Scientist: A leucine in one of the target's loops lies against the first and second helices of a 64-residue minibinder. The target is a right-handed beta helix domain-containing protein from Desulfurobacterium indicum.

Target sequence: MKHSLKSSEDKMFRILVNTQLGSGDGWKVTDNGTWENVGIPYYVNGDLYIDNNGNPPAPTLEIRDTTVVMAGGSSINVGNDPGGLKAYNSTFTTVNKSKGQWIGIIFENSLTEGLLENCTVEYGGADSGYSGYSGAADDDGNILVIDNAVTVGSVRYFV

Starting binder: MRKNMKIILEQYRNGSPEKKKKLRALAQQAAERLAAKYEETGDEAFKEKGEEVESLLEKMPEVD

Backbone model:
Amino acid sequence: MKHSLKSSEDKMFRILVNTQLGSGDGWKVTDNGTWENVGIPYYVNGDLYIDNNGNPPAPTLEIRDTTVVMAGGSSINVGNDPGGLKAYNSTFTTVNKSKGQWIGIIFENSLTEGLLENCTVEYGGADSGYSGYSGAADDDGNILVIDNAVTVGSVRYFV
Amino acid sequence: MRKNMKIILEQYRNGSPEKKKKLRALAQQAAERLAAKYEETGDEAFKEKGEEVESLLEKMPEVD
């Protein structure tokens, strides 16, 4: 074992995105924003929604050159009402590094903006709770696109 | 017209004047984003999807 006296070995420095604040969907992204590489990853402690409750303008969250760590069992929900996610050179992962630990990224609504470019989305595939959906493009996995199939990597998902 | 676009159009047709205005504004925003992405990238897929949204907008007249 390398030197075990490093004070930071037992600490994880993460930017907390606390989705448990507020009511309804909790805190969510309702305005345009950018999450960029600030030297530490983002930790999202629950389901993240990106929309403004059907009120224009639809927000888009940009995520660039960073890592987003999702709480187990959580999802990123883009387009419950029109919203957007544009991610570049970024990793979406979870704390426990095994398949099915979080739900994944869900894109829905035809007016939602979606783009993943040079991204890694991993360890998703927990049960999303969608049932009775017909015409589904994908299984429960890292990315679920309602009404269209999307592949991980150079995904161009824009309505 | 795609099935998901038809759903949006039905929401428009059945919506209150306020909802009609919101849906139209959201569709206008989507069209603008697609046009900008086409201009930025030259990728014809954005142009094609943009044309679909413009066609949807033509069926969503402005409400008084």

Colleague: That is target Leu111. All structures and binding outcomes here are computed, not measured, and may be mistaken.

Scientist: True or false: A25M/A27T/L34A would favor binding over the starting design.

Colleague: False; predicted binding is far weaker. Binder Ala25 originally rests on target Pro56 and Ala27 on target Leu111, while Leu34 has no lasting contact. The variant has no reliable placement. Larger side chains may crowd the alanine sites, but no single substitution can be blamed.

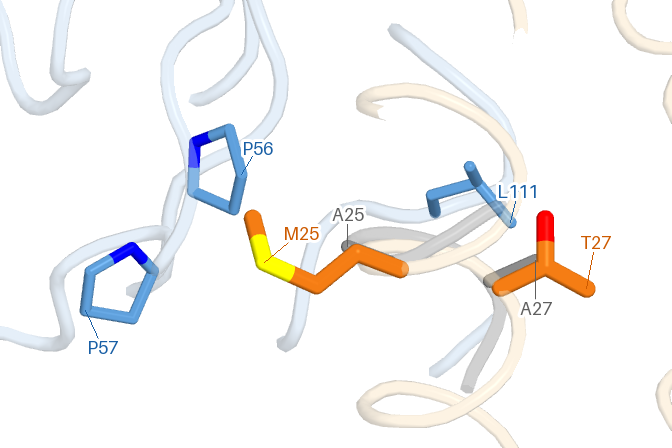
A27T and A25M overlaid on the earlier pose, with old side chains gray, new ones orange, and target Pro56, Pro57 and Leu111 blue. Dashes in these pictures mark polar contacts in a single prediction; a bond that most other predictions lack is treated as absent in the text.

Scientist: What happens to affinity with E48K?

Colleague: Predicted affinity holds about steady. Neither side chain at this third-helix position consistently reaches the target, which may be why reversing the charge matters little. The starting design stays.

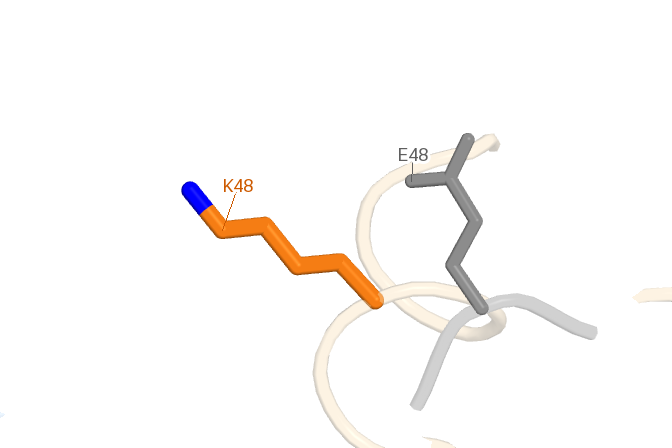
E48K, with no target residue near enough to draw.

Scientist: Where does R33I land relative to the starting design?

Colleague: Below it in predicted binding. Arg33, on the binder's second helix, hydrogen-bonds to target Thr60 and the Ala58 backbone and forms a salt bridge with Glu113. Isoleucine's side chain can make none of those bonds, and the pose becomes uncertain.

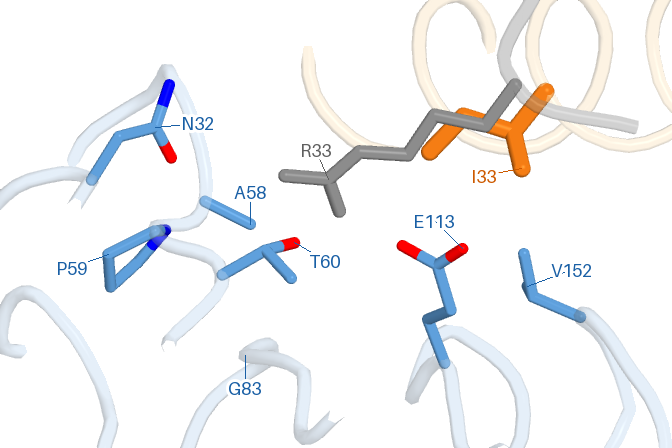
R33I near target Ala58, Thr60 and Glu113.

Scientist: Does I8M enhance binding?

Colleague: No, it greatly reduces predicted binding. Ile8, on the binder's first helix, nestles against target Ser110 and Leu111. Methionine yields no dependable pose; perhaps its longer, flexible chain fits this loop less well than a compact, branched one.

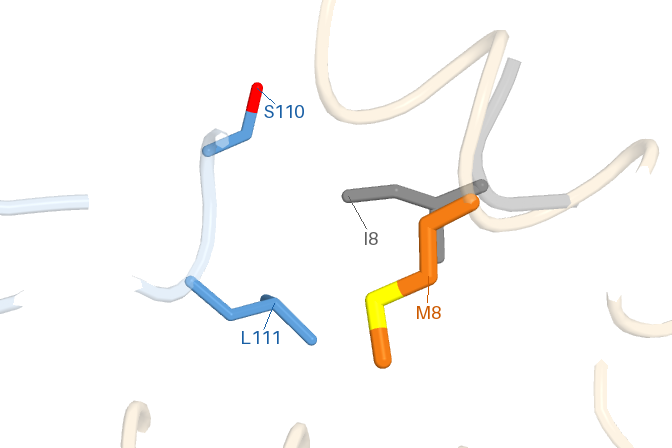
I8M overlaid on the earlier pose beside target Ser110 and Leu111.

Scientist: True or false: R33A would favor binding.

Colleague: False; it is predicted to strongly disfavor binding, with no clear pose. Alanine, like isoleucine, gives up arginine's polar bonds. It also offers less surface to lay against target Glu113, which might explain the larger loss.

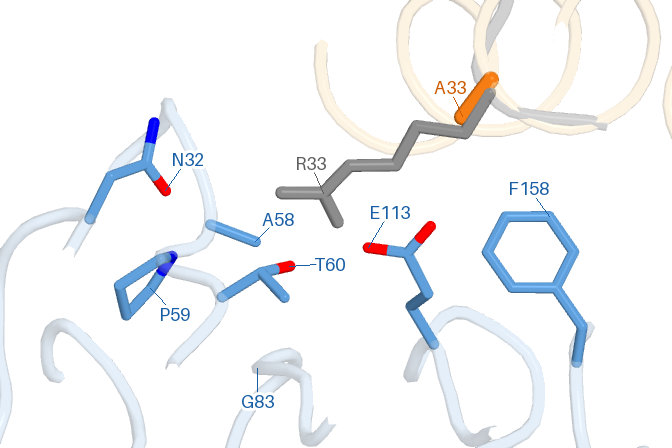
R33A overlaid on the earlier pose near target Ala58, Thr60 and Glu113.

Scientist: What does K37S do to affinity?

Colleague: Predicted affinity rises sharply. Lys37, on the binder's second helix, only grazes target Tyr88 and Leu115, whereas serine hydrogen-bonds to target Glu113. Binder Glu40 gains a salt bridge to target Lys86 and a hydrogen bond to Tyr88, and binder Thr41 meets Leu115, although Arg33 loses its salt bridge. The shorter side chain may let this end of the helix settle closer. K37S is carried forward in the best design so far.

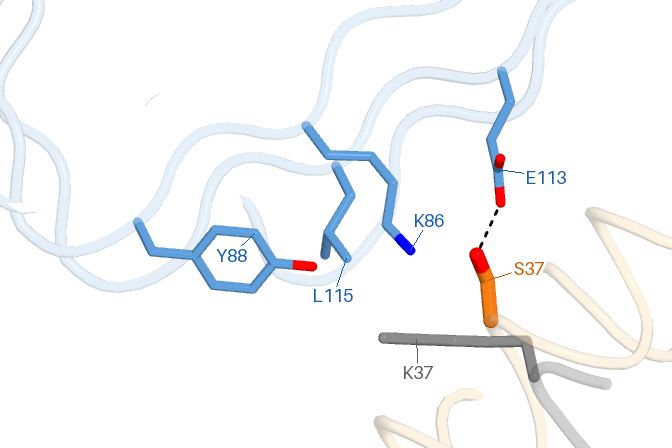
K37S with target Lys86, Tyr88, Glu113 and Leu115.

Scientist: Where does adding N4Q/I8M/L34Q leave the design?

Colleague: Far below the best design so far in predicted binding. Beforehand, binder loop residue Asn4 hydrogen-bonds to target Ser110, Ile8 lies against that same target loop, and Leu34 brushes target Glu113. Afterward, the placement is unresolved. I8M is unfavorable alone and probably contributes, though the others may too.

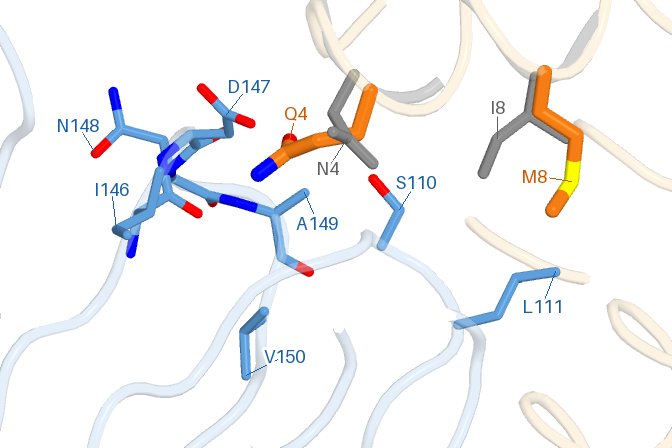
N4Q and I8M overlaid on the earlier pose near target Ser110, Leu111 and Asp147.

Scientist: Does R33K/A45T/F46P improve binding?

Colleague: No, computed binding is much weaker. Binder Lys33 retains bonds to target Ala58 and Thr60, but not Asn32. Binder Phe46 gives up its packing against target Glu113 and Leu115; the proline, like the new Thr45, merely skims target Val152. Binder Ser37 also loses its hydrogen bond. Proline may distort the third helix, but its effect is not isolated.

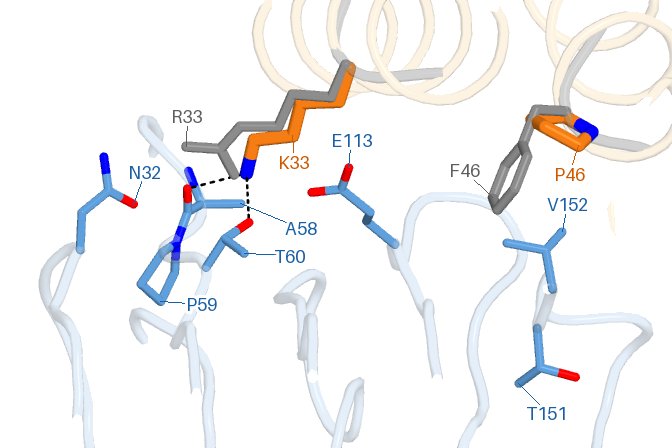
R33K and F46P with target Ala58, Thr60, Glu113 and Val152.

Scientist: True or false: A25L/A45D/K49A would favor binding.

Colleague: False; expected binding drops steeply, and no trustworthy pose emerges. Binder Ala25 normally meets target Pro56 and Lys49 meets target Val150, while Ala45 has no regular partner. Crowding at the proline or lost packing at the valine could each contribute.

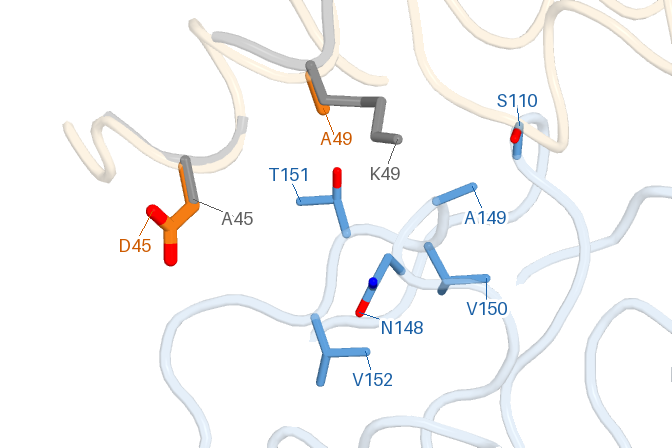
K49A and A45D overlaid on the earlier pose near target Asn148, Val150 and Val152.

Scientist: How does affinity respond to F46Y?

Colleague: It is predicted to fall. Tyrosine keeps phenylalanine's contact with target Leu115, trades Glu113 for Thr151 and Gly153, and hydrogen-bonds to the Gly114 and Gly153 backbones. These contacts do not explain the loss, though burying a hydroxyl can cost more than its bonds repay.

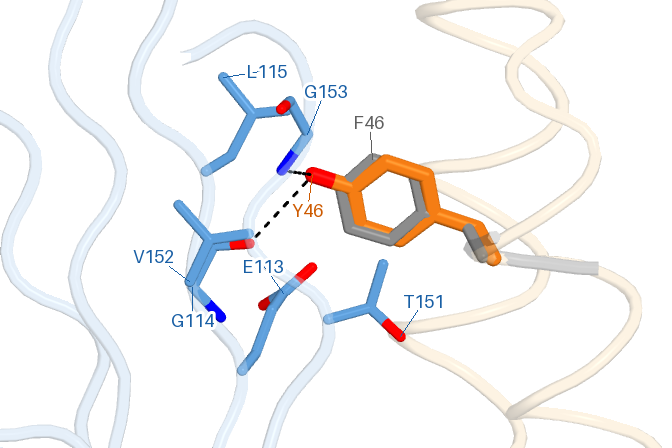
F46Y with target Gly114, Leu115, Thr151 and Gly153.

Scientist: Where does Q28E stand against the best design so far?

Colleague: About on par in the predictions, and it is not kept. Neither glutamine nor glutamate at this second-helix position holds a target contact, so the added charge probably has little to act on.

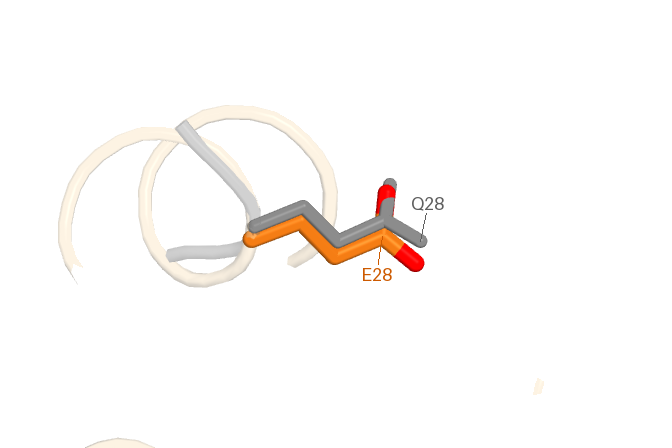
Q28E, with no target residue within drawing distance.

Scientist: Does A45F strengthen binding?

Colleague: No, it weakens modelled binding. Binder Ala45, in the third helix, has no persistent contact, while phenylalanine reaches target Thr151. That added contact leaves the decline unexplained.

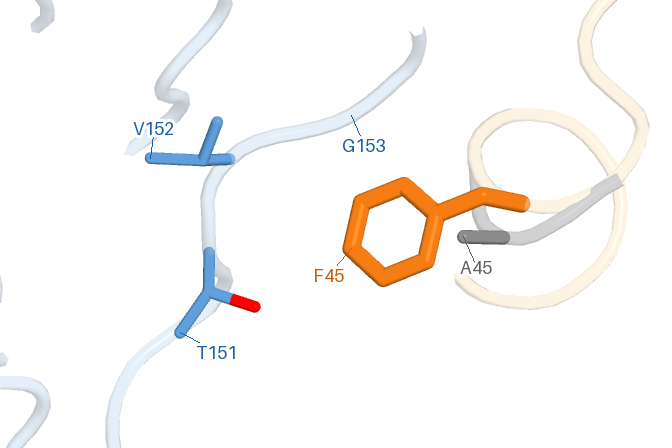
A45F beside target Thr151, Val152 and Gly153.

Scientist: True or false: R2K/A27V/F46N would favor binding.

Colleague: False; the prediction is far worse, with the pose in doubt. Binder Arg2 only brushes target Asn148, but Ala27 sits against target Leu111 and Phe46 against target Glu113 and Leu115. Valine may crowd Leu111, and asparagine is a small, polar replacement for an aromatic ring. Their shares cannot be separated.

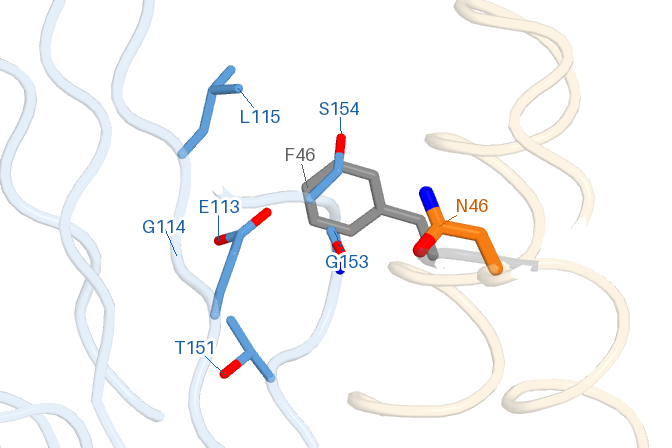
F46N near target Glu113, Gly114 and Leu115.

Scientist: What happens to affinity with K22Y/A27W/Q29V?

Colleague: Computed affinity falls sharply, and the binder cannot be placed reliably. Its Lys22 ordinarily hydrogen-bonds to target Asn55 and its Gln29 to the Ala58 backbone, both lying along the target's proline-rich loop. The replacements could forfeit those bonds, and tryptophan may be too large beside target Leu111.

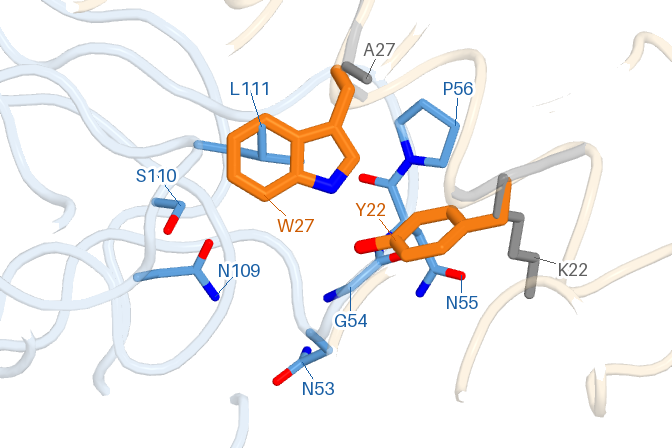
K22Y and A27W overlaid on the earlier pose near target Asn55, Pro56 and Leu111.

Scientist: Where does M5L/I7G/T41Y land?

Colleague: Far above the best design so far in predicted binding, so all three substitutions are carried forward. Binder Leu5 touches target Ser110 as methionine does, and position 7 has no stable contact either way. Where binder Thr41 meets only target Leu115, tyrosine also covers Glu117, Val152 and Gly153 and hydrogen-bonds to Glu117. A broad ring with a polar tip plausibly suits this partly nonpolar, partly charged surface.

Elsewhere, binder Arg2 gains a salt bridge with target Asp147, and binder Lys3 hydrogen-bonds to target Asn80. Binder Asn4 loses its bond to Ser110, and binder Phe46 leaves Leu115. The credit belongs to the combination.

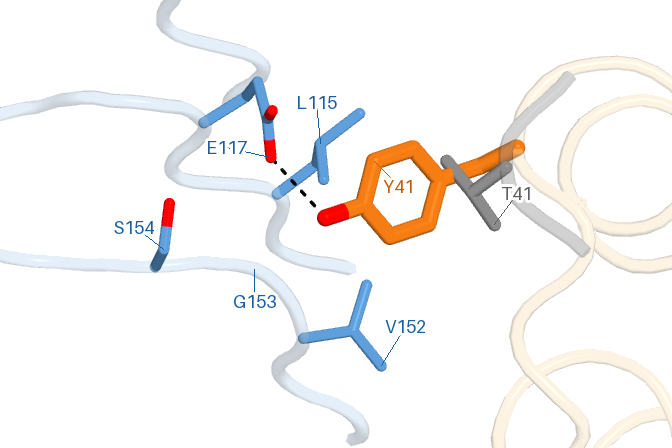
T41Y with target Leu115, Glu117, Val152 and Gly153.

Scientist: Does E40R enhance binding further?

Colleague: No, predicted binding is about the same, and the substitution is not kept. Binder Glu40 by now scarcely reaches target Lys86, and arginine sits near the like charge of target Arg64. Binder Tyr41 shifts from target Glu117 to Tyr88, Leu34 meets target Glu113, and Arg33 loses its bond to target Thr60. These changes may offset one another.

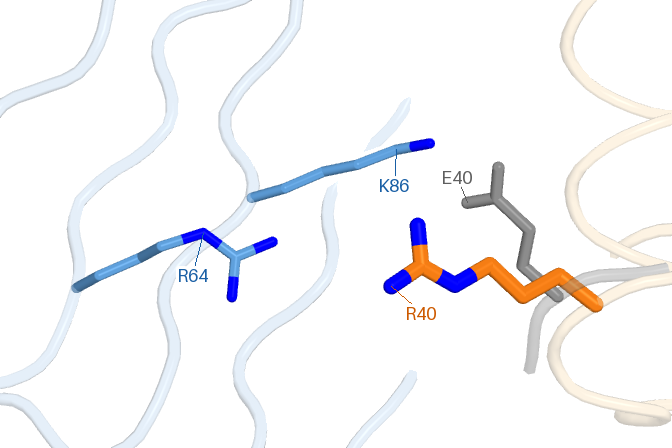
E40R near target Arg64 and Lys86.

Scientist: Which design is best overall?

Colleague: The one carrying M5L/I7G/K37S/T41Y, which is predicted to bind far better than the start and has a confidently modelled interface.

Final binder: MRKNLKGILEQYRNGSPEKKKKLRALAQQAAERLAASYEEYGDEAFKEKGEEVESLLEKMPEVD

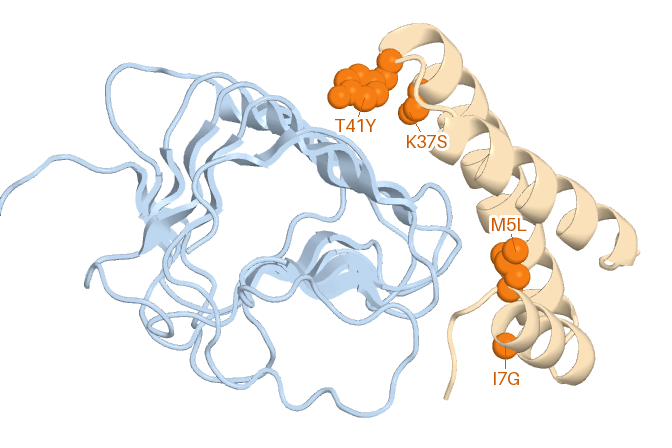
The final complex, with the target pale blue, the binder pale orange and side chains that differ from the start as orange spheres.

Scientist: What does this target want from a binder?

Colleague: The predictions favor compact nonpolar side chains around target Leu111: binder Ile8, Ala27, Ala30 and Val53. Along the target's proline-rich loop, binder Ala25 and Leu26 supply packing, while Lys22 and Gln29 add hydrogen bonds. Of these, only Ile8 is tested alone.

On the target's strands, they favor binder Arg33 reaching Thr60, a small, polar Ser37 bonding to Lys86 and Glu113, and Phe46 against Val150 and Val152. The favored combination also lays binder Tyr41 across target Leu115 and Glu117, and pairs binder Arg2 and Lys3 with target Asp147 and Glu108.

The charge changes at binder positions 28, 40 and 48 make little computed difference. The predictions argue against methionine at 8, isoleucine or alanine at 33, phenylalanine at 45 and tyrosine at 46. Enlarging Ala25 or Ala27, or putting proline or asparagine at 46, also looks unfavorable, though that evidence comes only from combined substitutions.